# Redesigning a minibinder for a bacterial RNA polymerase sigma factor

The target is a bacterial RNA polymerase sigma factor, or possibly one domain of it: MVDGEEKILTLAIRGKASAFGSLYDHYQPRIYRFVAIKVGRREEAEDLTHQVFLNAWQNIGNYKDLGHPFSSWLYKIARNQIADYYRARRETASIDNIDPEYFAAPASVHLDLSMKMEFEHVRNAIQKLKPEYQDVIIMRFIDDIPIKEVADSLDKSEGAVKLLQHRAIKELRDILSRNNNHGPYQNS

The starting minibinder is: MNFISREYLLLALVYRPLISASGGEKSAEFRREFERAMSRLRGLGYTTEEIEELLRELEEENR

In silico complex, binder last:
């Protein structure tokens, strides 16, 4: 949460572009990481992230803090944009006879320095998870979001999020157990 | 910068049970990954005790 966020948010709701710019600067890295891991391609992740914030700016007059953080609202927009992205890909892939999972291929995108090579094998496993498991793992461990905020973002109870986290971690372990390629650069 | 510690915590959480659930070279590989994550966390200033407490809390969240 940005310092003085309530005041900045009030100004942005009233249409002050510089106030929204401050919210963008604070939240864009978190939203970008979330999008980039889920879509796997750098240029598309950048485009979708910009679309999230354009959508947020266009609709911020309708935002109401009913006990839900502004960040939770941004993640809801991001999840919707990603779902629409894959829906469009499936329609295009069906027309072109291209497997929809081809467009959701493992991360070939170069994420910034915060996404190191040591994490590469687990990141690839995250991309094999179903969307709900991805949401929880990325929010909790990549974006460092408290369980209560994740619950708000996903419209779930905290207990349901804890269960999803447990299942997601178990599935990550299963994927890594079956795949022996988790440390390829040091095994000679 | 802050995201690095959570990523390494995830790595430790994921790999630790795989060590005992696997045998031979697989177990050794998982141990190396786990120890690498622990070393990174200690390099960020966490004590082993602090890391173990964080891992315990995450495991208990899953109950």
């Amino acid at each position: 949460m940005v310092d003085g966020e309530e005041k900045i948010l009030t100004l942005a709701i009233r249409g002050k572009a510089s106030a929204f710019g401050s919210l963008y600067d604070h939240y864009q890295p978190r939203i970008y990481r979330f999008v980039a891991i889920k879509v796997g391609r750098r240029e598309e992740a950048e485009d979708l992230t910009h679309q999230v914030f354009l959508n947020a700016w266009q609709n911020i007059g309708n935002y109401k803090d009913l006990g839900h953080p502004f960040s939770s609202w941004l993640y809801k927009i991001a999840r919707n944009q990603i779902a629409d992205y894959y829906r469009a890909r499936r329609e295009t892939a069906s027309i072109d006879n291209i497997d929809p999972e081809y467009f959701a291929a493992p991360a070939s995108v170069h994420l910034d320095l915060s996404m190191k090579m040591e994490f590469e094998h687990v990141r690839n496993a995250i991309q094999k998870l179903k969307p709900e498991y991805q949401d929880v793992i990325i929010m909790r461990f990549i974006d460092d979001i408290p369980i209560k905020e994740v619950a708000d973002s996903l419209d779930k109870s905290e207990g349901a999020v804890k269960l999803l986290q447990h299942r997601a971690i178990k599935e990550l372990r299963d994927i890594l157990s079956r795949n022996n390629n988790h440390g390829p650069y040091q095994n000679s | 910068m802050n995201f690095i510690s959570r990523e390494y915590l995830l790595l430790a959480l994921v790999y630790r049970p795989l060590i005992s659930a696997s045998g031979g070279e697989k177990s050794a590989e998982f141990r190396r990954e786990f120890e690498r994550a622990m070393s990174r966390l200690r390099g960020l200033g966490y004590t082993t005790e602090e890391i173990e407490e964080l891992l315990r809390e995450l495991e208990e969240e899953n109950r």

Every statement about binding rests on a computed assessment of a modelled interface, so neither the structures nor the outcomes have been measured.

## 1. V14->I/E33->W/L58->I

The starting design is our template. Its V14, in helix 1, lies against target R173 and forms a backbone hydrogen bond with it. E33 in helix 2 has no steady partner, and L58 in helix 3 touches target F141.

Predicted affinity is about the same, so the template stays. I14 keeps the hydrogen bond and reaches target L172 and L176, W33 meets E118, and I58 stays on F141. The binder also shifts, breaking the salt bridge from its R40 to target E118, which may offset the new packing.

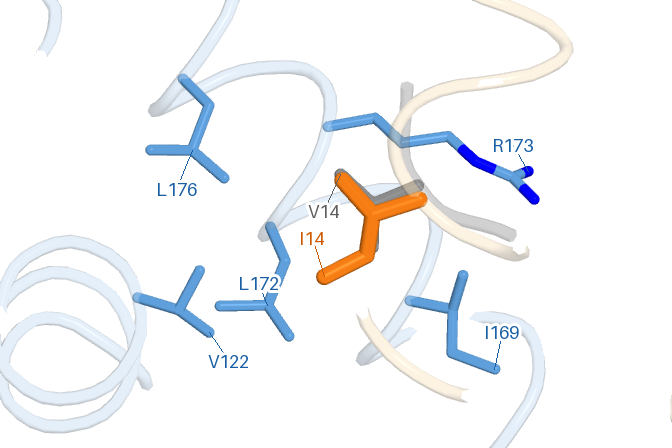
V14->I near target L172, R173 and L176, with the old side chain gray, the new one orange and target residues blue. Only one of the repeated predictions is pictured each time, with dashes for its possible hydrogen bonds; the text follows the consensus of the predictions, so the two can differ.

## 2. F3->Y/L11->P/K26->D

In helix 1, F3 rests on target R33 and L11 on the hydrophobic pair F119 and V122. Binder K26, in helix 2, touches target N180.

The variant comes out far behind in the prediction, with no reliable binding mode. Proline is my first suspect, since it lacks the amide hydrogen a helix needs and could distort helix 1 where it meets the target.

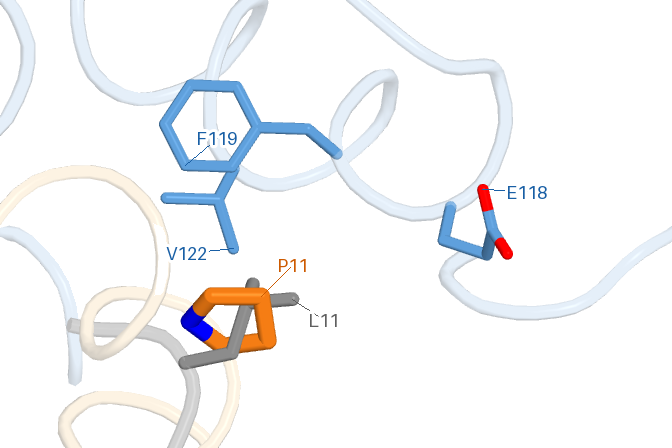
L11->P, laid onto the template's pose, beside target E118, F119 and V122.

## 3. F3->I/E7->Q/E33->W

Binder F3 contacts target R33, E7 lies across target F119 and I142, and binder E33 has no regular contact.

Together the substitutions are predicted to be harmless, though no gain, and none is kept. I3 only grazes the target, while Q7 packs as the glutamate did, suggesting that the charge is dispensable. W33 finds target M117, E118 and H121, but once again the binder shifts and its R40 loses the salt bridge.

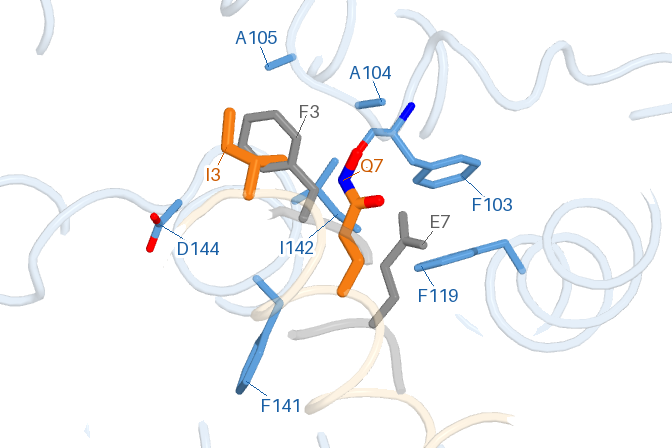
E7->Q and F3->I among target F103, F119, F141 and I142.

## 4. Y15->T/K26->H

Binder Y15 sits against target V122 and L176, and K26 against target N180.

Predicted affinity falls sharply, and the model cannot place the binder with confidence. Threonine is short and β-branched, so it may both miss the hydrophobic surface and weaken helix 1. However, both poor variants so far also replace K26.

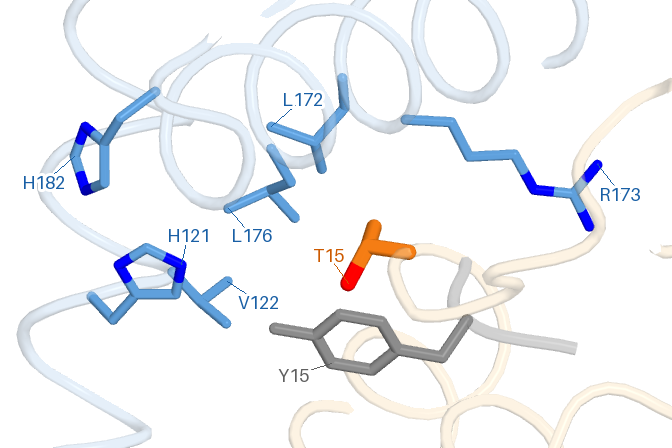
Y15->T near target V122, L172 and L176.

## 5. Y8->F/L13->V/R36->S

Binder Y8 and R36 only brush target E118. L13 is more engaged, packing against target F141 and I169 with a backbone hydrogen bond to R173.

This set is predicted to be very harmful, leaving no trustworthy pose. Valine may be too short to span F141 and I169, although removing a hydroxyl and a positive charge near the acidic E118 could also matter.

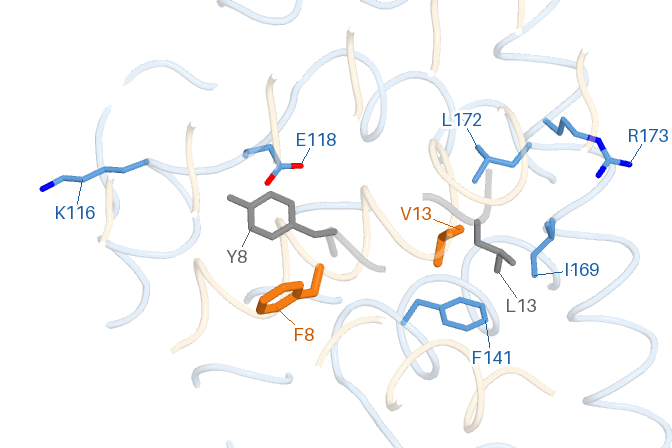
L13->V and Y8->F with target E118, F141, I169 and R173.

## 6. P17->G/E61->D/N62->T

P17, in helix 1, leans on target R173. At the end of helix 3, E61 makes a salt bridge with target R140 and a hydrogen bond with Q165, while N62 touches H166 and bonds to its backbone.

The variant comes out far ahead in the prediction and becomes the template. D61 keeps both interactions and adds a backbone hydrogen bond to Q165. T62 packs on F141 while still bonding to H166, and G17 hardly contacts the target.

The binder resettles, bringing its I4, L10 and L18 onto target V109, L172 and S177, respectively, while its Y15 draws away from L176. Shorter side chains may let helix 3 sit closer, and losing proline may relax helix 1, but I cannot separate these effects.

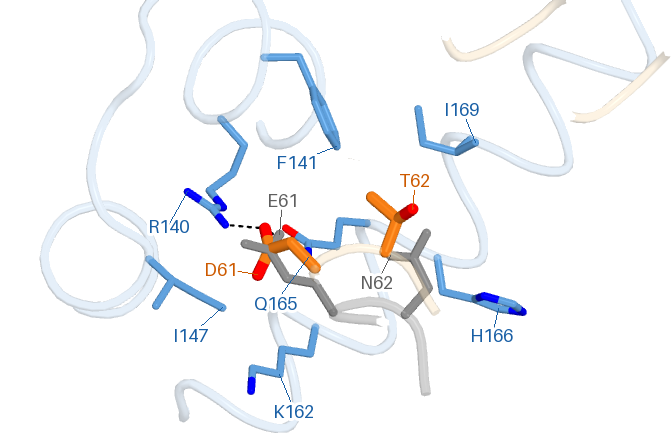
E61->D and N62->T beside target R140, F141, Q165 and H166.

## 7. E29->D/F30->R

Both positions are in helix 2, where E29 skims target N180 and F30 rests on target S177.

Predicted affinity is much lower, and the template stands. R30 hydrogen-bonds to S177 and D29 has no steady contact. Farther away, binder E7 loses a salt bridge to target R123, and binder R40 a hydrogen bond to S114. Aspartate is a poor helix former, and the phenyl ring may support the binder's fold, so the cost could be indirect.

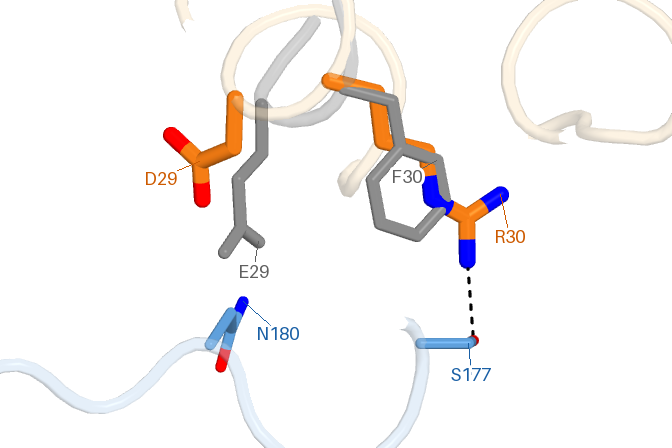
E29->D and F30->R near target S177 and N180.

## 8. N2->V/L13->F/E29->D

Binder N2 is in a loop with no steady target contact. L13 touches target F141 and bonds through the backbone to R173, and E29 skims N180.

The prediction puts this variant well behind. F13 adds packing on I169, while V2 and D29 make no lasting contact. Binder Y8 loses a hydrogen bond to target E118, and binder T62 leaves F141. The local contacts do not explain so large a drop, though E29->D has now appeared in two poor variants.

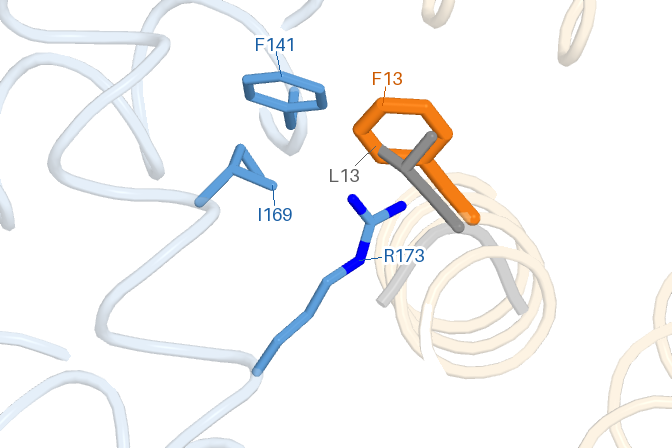
L13->F against target F141, I169 and R173.

## 9. R6->F/L10->F/G17->F

Along helix 1, R6 forms a salt bridge with target D144, bonds to the F141 backbone and touches I142. L10 fits against target F141 and L172, and G17 just reaches R173.

Predicted affinity drops steeply, and no convincing complex emerges. Phenylalanine cannot reproduce the arginine's polar interactions, and the added rings may crowd a face that already fits closely.

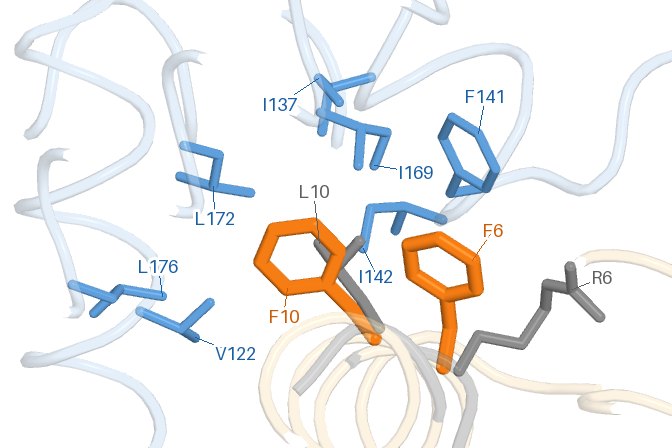
L10->F and R6->F, superposed on the template's pose, near target F141, I142 and L172.

## 10. F3->W/F30->H/L58->R

Binder F3 lies against target R33 and F103, F30 against S177, and L58 against F141.

Predicted affinity rises, and this variant is the new template. W3 keeps R33 and extends to target A105 and F119, H30 stays on S177, and R58 forms a salt bridge with D144. Binder R6 gives up its own bridge to D144 and now bonds to the target's I142 backbone. The broader ring and the new charge pair are both plausible sources of the gain.

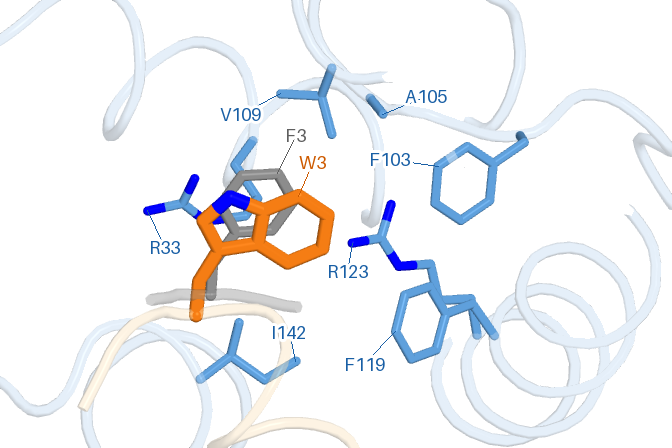
F3->W among target R33, F103, A105 and F119.

## 11. L11->R/R36->M/T62->L

Binder L11 touches target V122, and R36 touches E118. T62 packs on target F141, with a backbone hydrogen bond to H166.

The prediction is essentially unchanged, so we keep the template. R11 still covers V122, presumably with its aliphatic stem, and bonds to the E118 backbone. M36 stays on E118, and L62 spreads onto Q165 and I169. These positions seem tolerant, although lost packing by binder V14 and H30 may mask a gain.

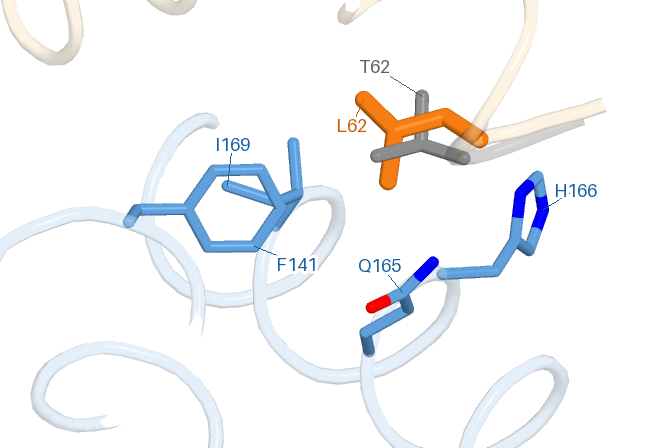
T62->L beside target F141, Q165, H166 and I169.

## 12. E33->P/R36->Q/D61->E

Binder E33 has no steady target partner, and R36 lies on target E118. D61 pairs with target R140 and hydrogen-bonds to Q165 through both backbone and side chain.

The combination is predicted to be strongly harmful. E61 keeps the salt bridge but only the backbone bond to Q165, Q36 scarcely reaches E118, and binder W3 and L13 lose target F119 and F141, respectively. P33 makes no contact, but a proline within helix 2 could disturb the whole bundle.

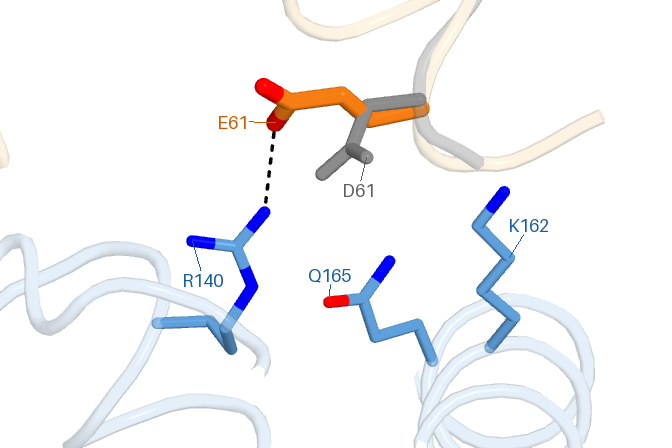
D61->E with target R140, K162 and Q165.

## 13. L13->F/E29->Y

Binder L13 contacts target F141 and the backbone bond ties it to R173, while E29 grazes target N180 and N181.

Predicted affinity holds level, and the template is retained. F13 again reaches I169 and Y29 settles on N180, while binder H30 and T62 lose their packing on S177 and F141. Phenylalanine can evidently fit at 13, which points toward the other substitutions in variant 8, although that template differed.

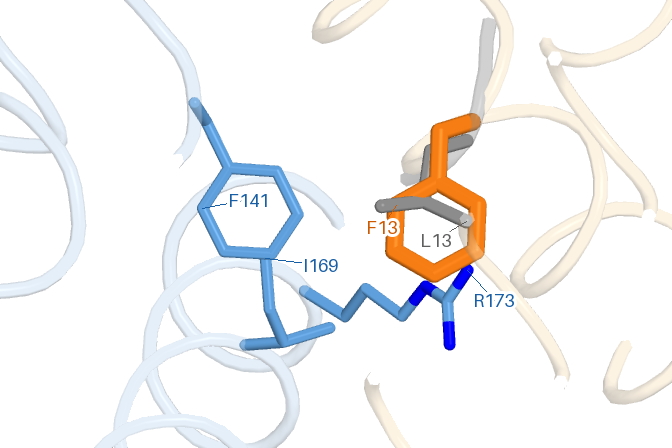
L13->F near target F141, I169 and R173.

## 14. E7->V/L13->F

Binder E7 lies over target F119 and I142 and forms a salt bridge with R123. L13 still sits on target F141, bonded to R173.

This pair comes out ahead in the prediction and is carried forward. V7 touches V122 as well as F119 and I142, and F13 spans F141 and I169. The gain comes despite losing the salt bridges at binder positions 7 and 58.

Valine probably suits this nonpolar patch better than a carboxylate, which is costly to strip of water. Since F13 brought no net gain with Y29, I lean toward V7 as the cause, but neither is tested alone.

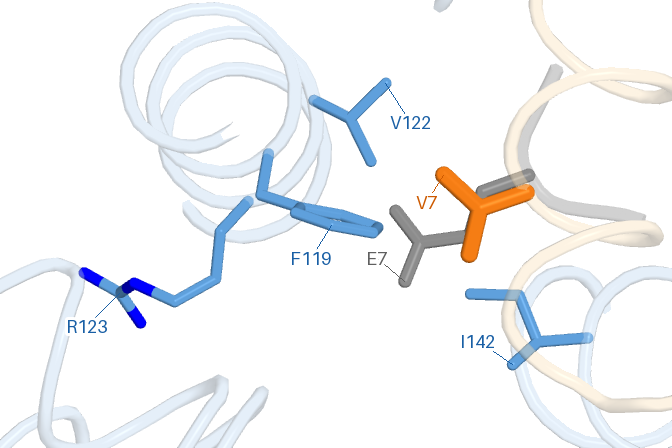
E7->V among target F119, V122, R123 and I142.

## 15. V7->L/Y8->D

Binder V7 contacts target F119, V122 and I142. Y8 packs on target M115, E118 and F119 and hydrogen-bonds to E118.

Predicted affinity is lower, and the template stays. L7 keeps the same partners, whereas D8 gives up the ring's packing and puts a negative charge beside E118. That repulsion and the lost packing are the likelier explanation.

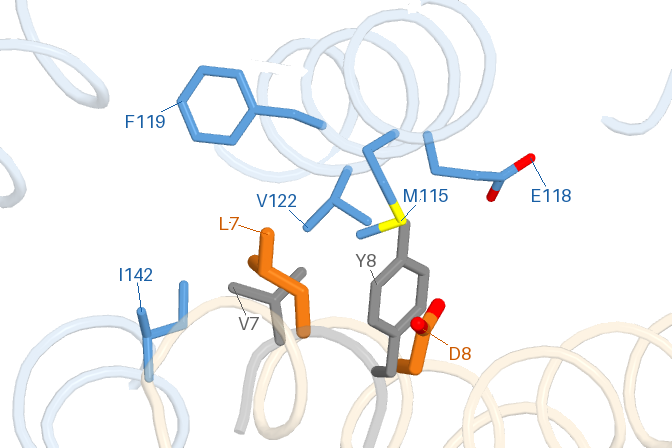
V7->L and Y8->D near target M115, E118, F119, V122 and I142.

## 16. R6->N/Y15->R/E29->L

Binder R6 bonds to the target's I142 backbone and lies along I142, D143 and D144, albeit near the like-charged R33. Binder Y15 and E29 make only glancing contacts around target N180.

The variant falls far behind in the prediction, without a dependable pose. Asparagine lacks arginine's reach and charge toward the aspartates. Both replacements of R6 accompany large losses, as do both of Y15, so either could be responsible.

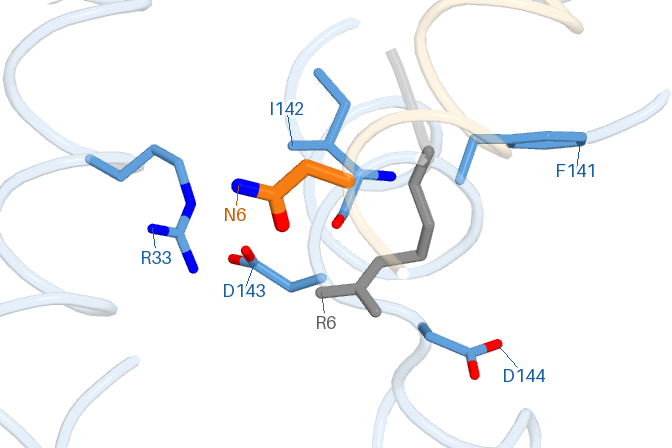
R6->N, overlaid on the template's pose, near target R33, I142, D143 and D144.

## 17. V7->S/G17->K

Binder V7 sits on target F119, V122 and I142, and G17 has only a faint contact with target R173.

Predicted affinity is far lower. S7 hardly reaches the patch, and binder Y8 and F13 lose contacts with target M115 and F141, respectively. Serine probably offers too little nonpolar surface, which even glutamate and glutamine supply through their methylenes. K17 lies against R173, where like charges may add a penalty.

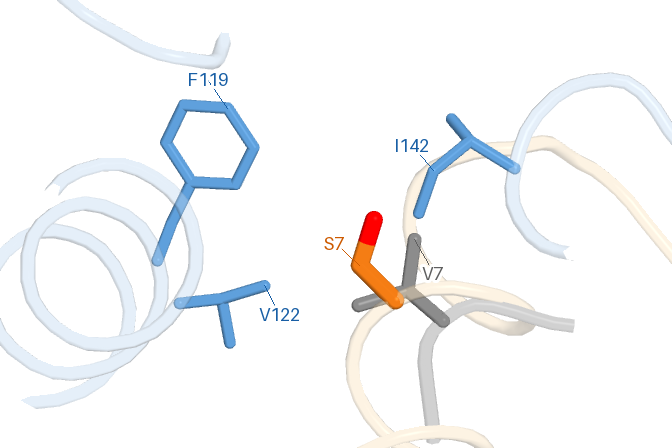
V7->S facing target F119, V122 and I142.

## What the predictions favor

The best design is variant 14, which comes out far ahead of the start with a confidently predicted interface. It carries F3->W/E7->V/L13->F/P17->G/F30->H/L58->R/E61->D/N62->T.

Its sequence is: MNWISRVYLLLAFVYRGLISASGGEKSAEHRREFERAMSRLRGLGYTTEEIEELLREREEDTR

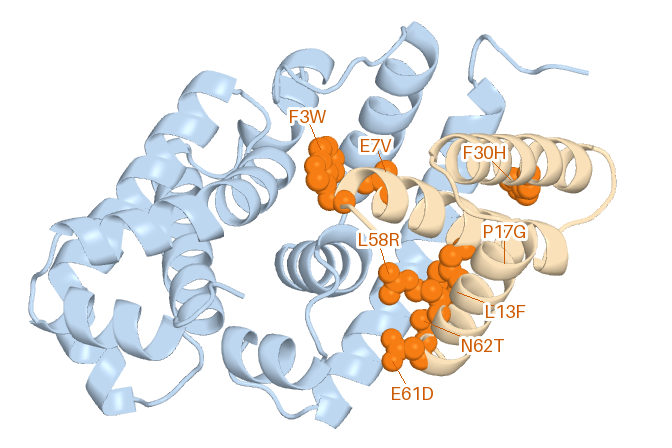
The final complex, with the target pale blue, the binder pale orange and side chains that differ from the start as orange spheres.

Helix 1 carries most of the interface, and the predictions favor a largely hydrophobic face there. Binder position 3 suits a broad ring against target R33 and F103, and position 7 a nonpolar side chain on F119, V122 and I142. Tyrosine at 8 covers target M115 and bonds to E118. Leucine at 10, leucine or phenylalanine at 13, and valine or isoleucine at 14 fit the surface formed by target F141, I169, L172 and L176, with backbone bonds to R173.

Around that core, the favored designs keep binder R6 along target I142 to D144, R40 paired with target E118, and a short acid at 61 engaging target R140 and Q165. They also retain Y15 and a glycine at 17, while position 62 accepts threonine or leucine.

The predictions argue against new prolines within helices, small side chains at binder positions 7 and 13, aspartate at 8 or 29, and crowding helix 1 with several added rings. Extra contacts alone often bring no predicted gain. Because every variant combines substitutions, each of these preferences remains an inference.